The target is a GrpB family protein from Alphaproteobacteria, possibly a single domain of it. The site is mostly helical, with neighbouring strand and loop residues, and the binder is a 113-residue nanobody. All structures and outcomes here are computed predictions, and none comes from an experiment.

Target sequence: MKVIRPHDPRWKELFTVEAQSLRAQLGQTALQIEHIGSTAIPNILAKPIIDIVVEAASLEDLEAQTPAMVKIGYESRGEHGIPGRRYFKKRRDGSGVGYHVHSFARGSTHIVRHVQFRDFLLLEPDVAQEYSALKQTLASSTGVLVDDYVQRKSEFVGRVQRLASLRFSEAAE

Starting nanobody: QVQLQESGGGLVQAGGSLRLSCAASGNIDSLNYMGWYRQAPGKEREFVAAITSSGITKYADSVKGRFTISRDNAKNTVYLQMNSLKPEDTAVYYCASGSGLYWGQGTQVTVSS

Predicted structure:
């Protein structure tokens, strides 16, 4: 069972090693390989899951990724609820770190959204701490309070996504 | 493991300009954030500017409009262009990554009246 943990600086190192493995297998068909999600944000609570987004050079390259990913130990999960995604999971033995890869074709708004969410929280540590506090509260909640905190977390994520989009729009001007 | 090396500091007269550089090496694929902090004598270290791998930025109010942070991903280098320098900008400037996880050794900037 994976529970939330304090930030572990070695998660960045584990991502780096895994990104090298992904690059070696995918080559130039992977335009971007990015560490996303909570383990990419210092000083906040996270489950020990390295979330990775991969931008495939084309739709054809995206659809051809599965054999390469299986070769390096990933289980393919298809779209798993997000159209245009190829989702892959890998575990380490015991209480180690899990890896989740979210692959999309070049130009996908899902890539932009994941990266913008991460980068906003990197620039706004107080907002990142609000997120961490909500995760802690949800993790310690039981009974009737769980649904309330799930809703609050969802509303927080939506708000941050909107703020991040605005920040990126202002930077583009 | 990431190593950060600052350069470009020095002595400059008020109103002048300097450009600081921070070169990163090591496990740099994981660098999503690079920033500048400074510490004046007798003061606590303070945030100056930051840039993410996607290019969005943040500035301290005290430097907004005068300083510009930029990033050359091909060179794994972040720059801080400092214009209209004031004596109050005198400090050791530190490059940082990972929201303070990795730090450089610092470079001295001295702005004379």

Numbering is sequential along each chain and follows no antibody scheme. At the outset, CDR1 lies against the target's Lys12, Thr16, Arg118, Leu122 and Leu123. CDR2 covers the target's Arg118, Asp119, Leu123, Glu124, Arg167 and Phe168, while CDR3 reaches its Pro9 and Pro42. Each candidate carries substitutions in the nanobody and is compared with the reference, the best design up to that point.

## Candidate 1: position 31

L31I, in CDR1, is expected to enhance affinity. Neither leucine nor isoleucine holds a steady contact with the target, so the contacts do not explain the gain. The branched side chain may influence the loop's shape. This becomes the reference.

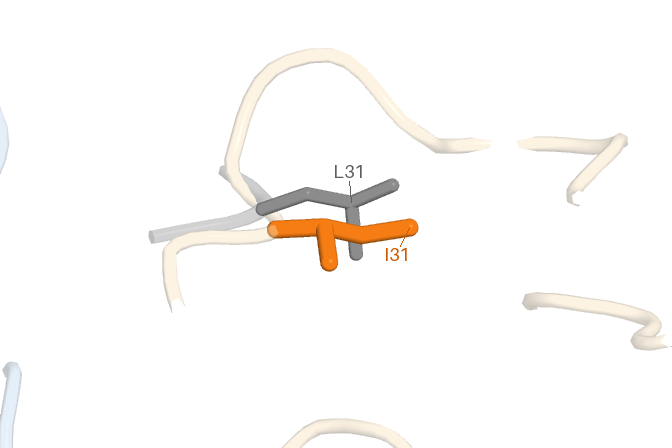
L31I, with no target residue near enough to draw; close-ups show the old side chain in gray, the new in orange and target residues in blue. Here and below, any dashes link polar atoms that lie close in one sampled model; a bond that most other predictions lack is treated as absent in the text.

## Candidate 2: positions 32 and 54

With N32Y in CDR1 and S54T in CDR2, computed binding drops sharply. In the reference, Asn32 rests against the target's Arg118 and Ser54 hydrogen-bonds to the target's Asp119. The candidate cannot be placed reliably on the target. Both side chains grow, but this pair cannot show which is responsible, and neither is kept.

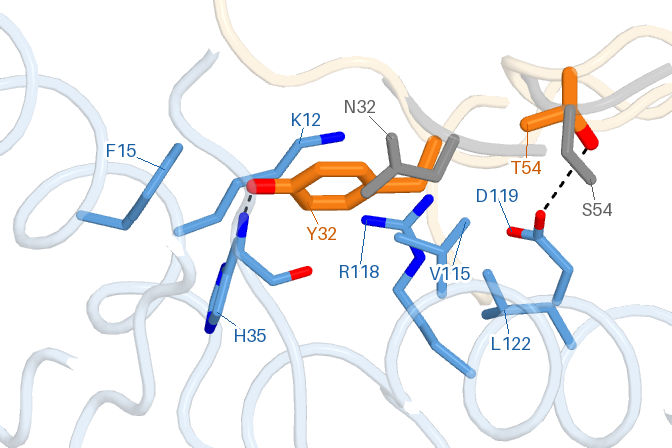
N32Y and S54T, with target residues including His35, Arg118 and Asp119.

## Candidate 3: positions 32 and 56

Pairing N32Y with I56S in CDR2 is expected to reduce affinity greatly. Ile56 had covered the target's Asp119, Leu123, Arg167 and Phe168, and again no dependable binding mode emerges. Suspicion falls on the binder's Tyr32, common to both setbacks, although serine also removes nonpolar surface. The reference stands.

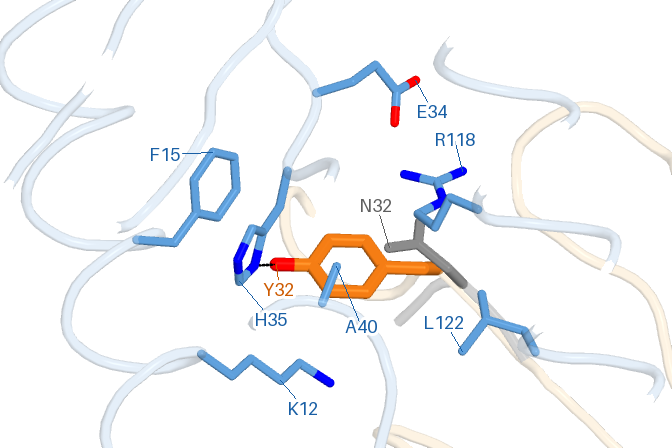
N32Y near the target's Phe15, Glu34, His35 and Arg118.

## Candidate 4: positions 52 and 98

Computed binding goes up with T52V in CDR2 and G98D in CDR3. Valine gives up threonine's hydrogen bond to the target's Asp119 but still lies against that residue and Leu123. Where Gly98 only grazed the target's Pro42, aspartate meets its Lys12, a plausible charge match. The binder's Asn27 and Ser99 also gain hydrogen bonds, to the target's Glu13 and Leu122 backbone respectively. Credit cannot be divided, and both substitutions enter the reference.

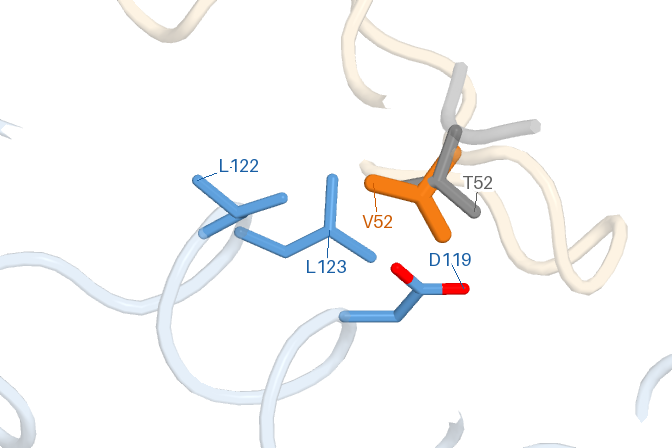
T52V beside the target's Asp119, Leu122 and Leu123.

## Candidate 5: positions 27 and 52

N27H in CDR1 with V52S leaves predicted affinity about level. Histidine loses asparagine's hydrogen bonds to the target's Glu13 and Thr16. Serine restores a bond to the target's Asp119 but no longer touches Leu123. The nanobody shifts, loosening CDR1 from the target's Lys12 and Arg118 while CDR2 reaches its Gln116 and Ser169. Gains and losses may cancel, and the reference is unchanged.

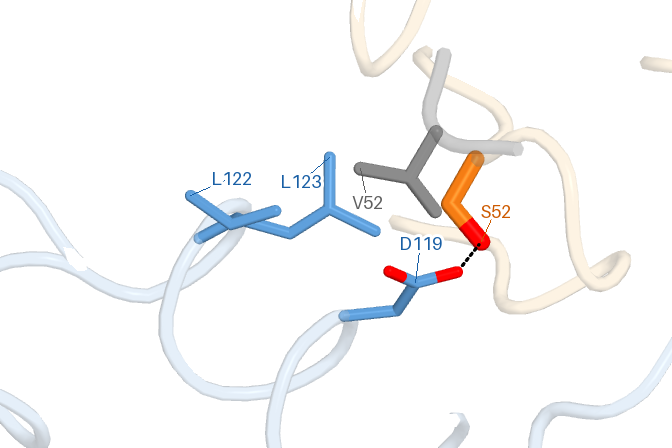
V52S with the target's Asp119, Leu122 and Leu123.

## Candidate 6: position 33

Y33L, in CDR1, is expected to hurt binding. Leucine touches the same target residues as tyrosine, Leu122 and Leu123. CDR3 picks up some packing, but the binder's Ser54 loses its backbone hydrogen bond to the target's Asp119. The broad ring probably covers the leucine pair better and may help seat CDR2. Tyr33 stays.

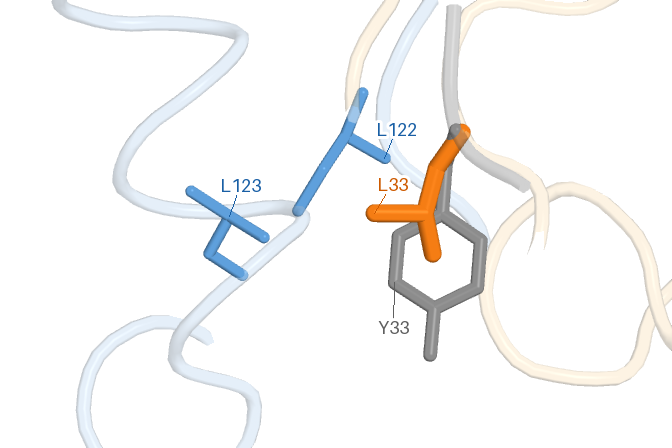
Y33L against the target's Leu122 and Leu123.

## Candidate 7: position 98

D98S alone sends computed binding far down. Aspartate had lain against the target's Lys12, and with serine the complex has no trustworthy arrangement. This suggests that the negative charge helps anchor CDR3 in this reference, although earlier designs did dock with glycine here. Asp98 is retained.

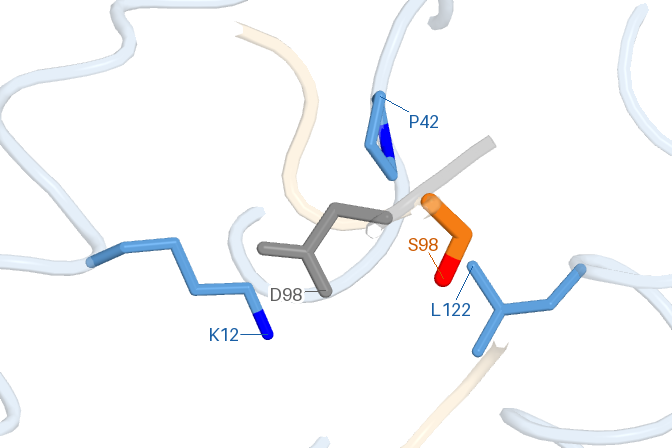
D98S laid onto the earlier design's pose, near the target's Lys12, Pro42 and Leu122.

## Candidate 8: positions 56 and 98

Together, I56H and D98Y are expected to reduce affinity severely. Histidine puts a polar ring where isoleucine met the target's Leu123, Arg167 and Phe168, and tyrosine removes the acid beside its Lys12. The resulting placement is too uncertain to interpret. Losing Asp98 could be enough, so little is learned about His56. Both are dropped.

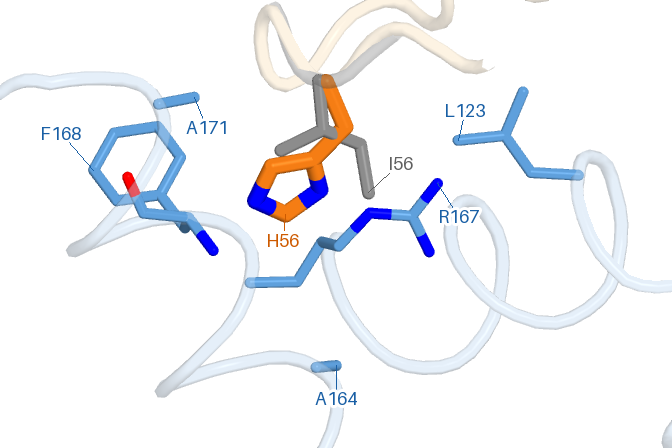
I56H laid onto the earlier design's pose, among the target's Leu123, Arg167 and Phe168.

## Candidate 9: positions 57 and 98

A large fall in computed binding follows T57G in CDR2 with D98K. Glycine keeps threonine's backbone hydrogen bond to the target's Arg167, and Lys98 still contacts the target's Lys12, now pairing like charges. The binder's Gln1, Asn27 and Ser99 lose hydrogen bonds to the target's Glu13, Thr16 and Leu122 respectively. Repulsion is a reasonable explanation, though glycine may also loosen CDR2. The reference holds.

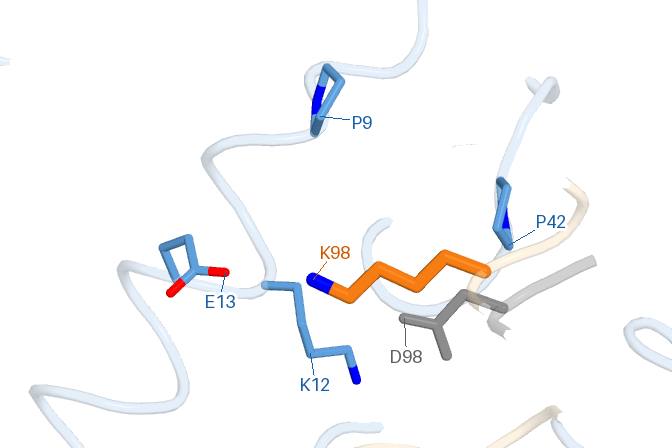
D98K near the target's Pro9, Lys12, Glu13 and Pro42.

## Candidate 10: positions 33 and 57

Y33V with T57I is expected to hurt considerably. The reference has Tyr33 on the target's Leu122 and Leu123, and the Thr57 backbone bonded to its Arg167, whereas this candidate finds no convincing position. Valine offers even less cover than leucine did, which may be the cause, but the effect of Ile57 is not separated. Neither is adopted.

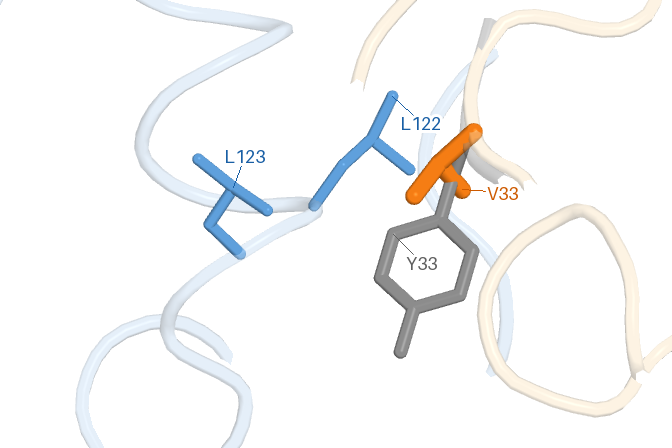
Y33V beside the target's Leu122 and Leu123.

## Candidate 11: positions 99 and 101

Computed binding scarcely moves with S99L and L101Y, both in CDR3. Leu99 exchanges serine's hydrogen bond to the target's Leu122 backbone for packing against that residue and Pro42. Tyr101 keeps leucine's contact with the target's Pro9 and extends to His7. The added surface brings no net predicted benefit, so the reference remains.

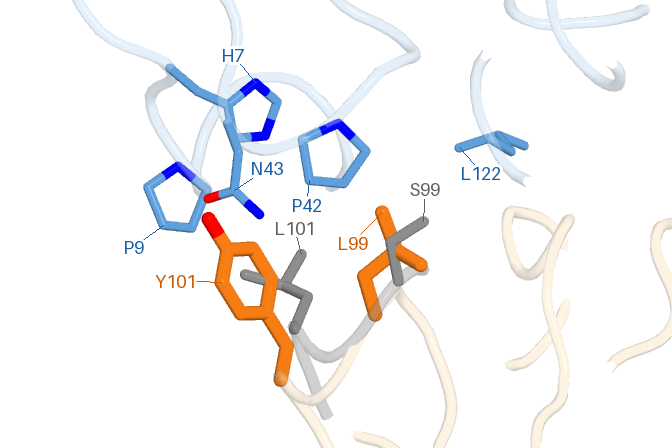
S99L and L101Y with the target's His7, Pro9, Pro42 and Leu122.

## Candidate 12: position 32

N32W is expected to weaken affinity greatly. Asparagine both touches and hydrogen-bonds to the target's Arg118 in the reference. Tryptophan loses that bond while spreading over the target's Phe15, Glu34, His35, Arg118 and Leu122. Despite its wider reach, the indole may fit poorly or bury polar groups without satisfying them. It is not carried forward.

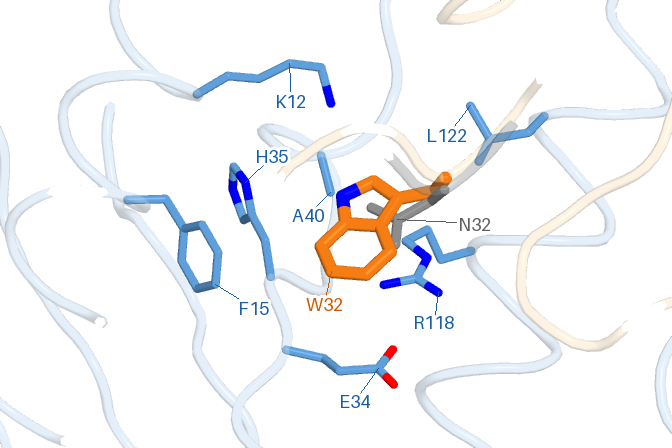
N32W among the target's Phe15, Glu34, His35, Arg118 and Leu122.

## Candidate 13: positions 29 and 32

D29F and N32Y, both in CDR1, raise computed binding. Asp29 hardly reached the target's Phe15, whereas phenylalanine settles against its Phe15, Ala19 and Ile33, a nonpolar patch suited to an aromatic ring. Tyr32 gives up asparagine's bond to the target's Arg118, but packs along Glu34, His35 and Arg118 and hydrogen-bonds to the His35 backbone.

Tyr32 also appeared in two much poorer candidates. Phe29 may help position it, but those candidates had other partner substitutions and lacked Val52 and Asp98, so the cause is unresolved. The pair joins the reference.

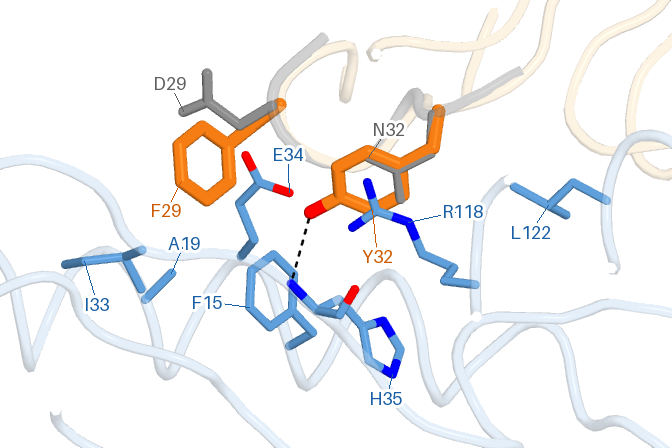
D29F and N32Y with the target's Phe15, Ala19, Ile33, Glu34, His35 and Arg118.

## Candidate 14: positions 33 and 54

Predicted affinity falls steeply with Y33E and S54N. Tyr33 had covered the target's Leu122 and Leu123, while Ser54 bonded to its Asp119 and touched Phe168. No credible docking remains. A charge on the leucine pair is the likelier problem, given the other results at binder position 33, though Asn54 may contribute. Both are set aside.

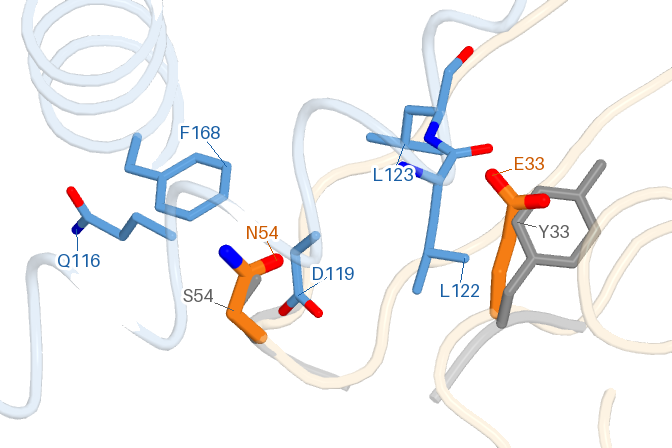
Y33E and S54N laid onto the earlier design's pose, near the target's Asp119, Leu122, Leu123 and Phe168.

## Candidate 15: positions 30 and 54

S30Q in CDR1 with S54M is expected to make little difference. Binder position 30 trades contact with the target's Phe15 for a backbone hydrogen bond to its Lys12. Methionine loses serine's side-chain bond to the target's Asp119, keeps the backbone one, and lies against Val115, Gln116 and Phe168. The binder's Gln1 and Asn27 also lose their hold on the target's Glu13 and Thr16. New packing may offset these losses, and the reference stays.

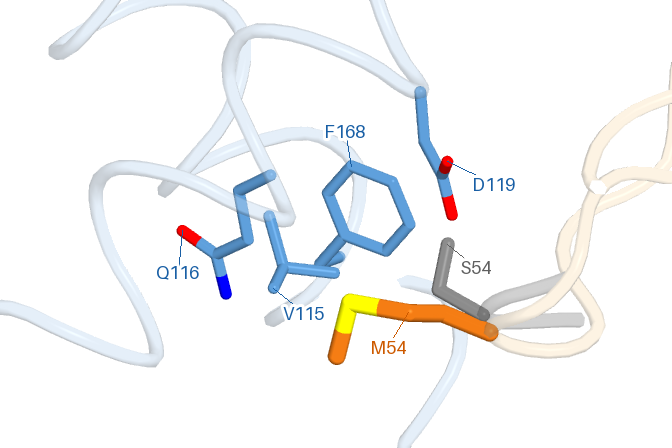
S54M beside the target's Val115, Gln116, Asp119 and Phe168.

## Candidate 16: position 54

On its own, S54T leaves computed binding essentially unchanged. Threonine preserves serine's backbone and side-chain hydrogen bonds to the target's Asp119 and the contact with Phe168, adding some packing on Asp119. This tolerance points toward Tyr32 as the difficulty in candidate 2, although the surrounding sequence now differs. The reference keeps Ser54.

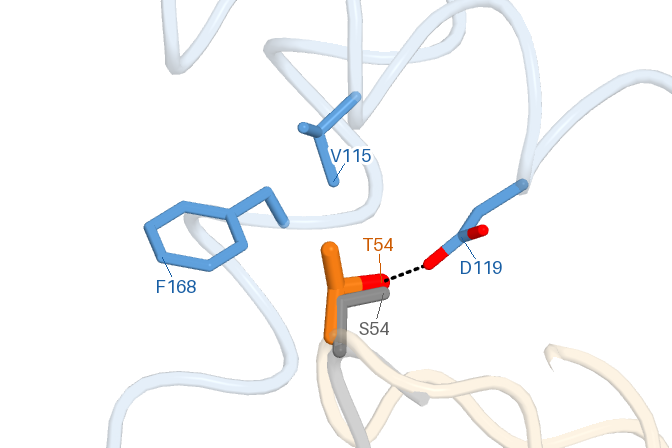
S54T with the target's Val115, Asp119 and Phe168.

## Candidate 17: position 56

I56S alone is expected neither to help nor to hurt appreciably. Serine still touches the target's Phe168 but leaves Leu123 and Arg167. The binder's Ser54 loses contact with Phe168, and its Lys58 gains packing on the target's Glu124. Isoleucine's bulk therefore seems dispensable here, again implicating Tyr32 in candidate 3, with the same caveat. Ile56 remains.

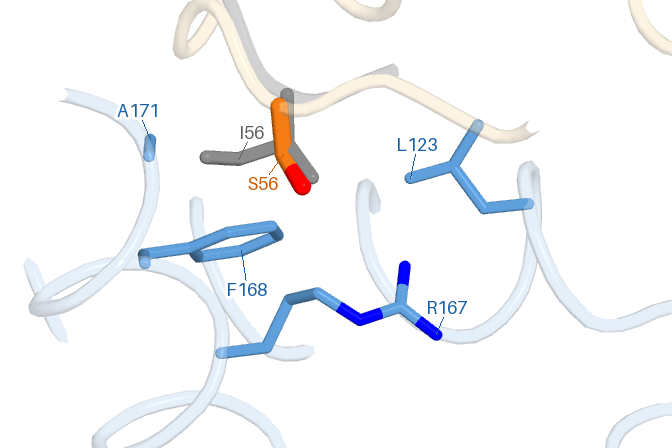
I56S near the target's Leu123, Arg167, Phe168 and Ala171.

## The best design and what the predictions favor

Candidate 13 is the best overall, carrying D29F, L31I, N32Y, T52V and G98D. Its computed binding is far above that of the starting nanobody, and its interface is predicted with confidence.

Final sequence: QVQLQESGGGLVQAGGSLRLSCAASGNIFSIYYMGWYRQAPGKEREFVAAIVSSGITKYADSVKGRFTISRDNAKNTVYLQMNSLKPEDTAVYYCASDSGLYWGQGTQVTVSS

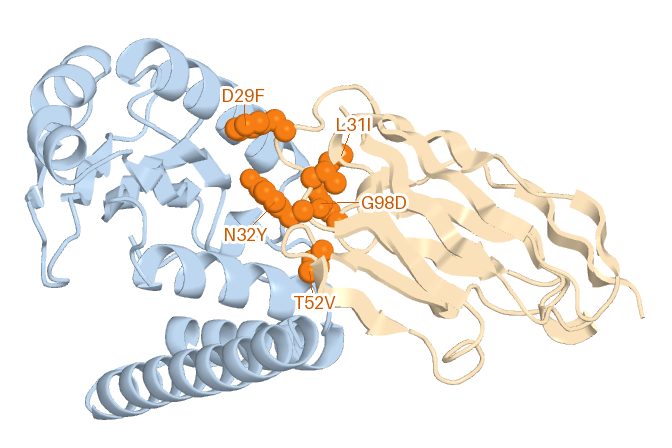
The whole final complex, with the target in pale blue, the binder in pale orange and side chains that differ from the start as orange spheres.

The predictions most clearly favor tyrosine at binder position 33, over the target's Leu122 and Leu123, and aspartate at position 98, which forms a salt bridge with the target's Lys12 in the final model. In CDR1 they also favor Ile31 and the pair of Phe29, on the target's Phe15, Ala19 and Ile33, with Tyr32, along its Glu34, His35 and Arg118.

CDR2 supplies a polar network. The binder's Ser53 and Ser54 bond to the target's Asp119, the Thr57 backbone to its Arg167, and Lys58 pairs with its Glu124, while Val52 packs on the target's Leu123. Ser53 and Lys58 are never varied, so their importance is untested. Position 54 accepts either serine or threonine and position 56 tolerates serine, while paired substitutions suggest some latitude at 27, 30, 52, 99 and 101.

The predictions argue against smaller or charged side chains at binder position 33, giving up the acid at 98, tryptophan at 32, and assuming that Tyr32 will work without the rest of this design. They favor side chains that match the local shape and charge of the target over those that simply touch more of it.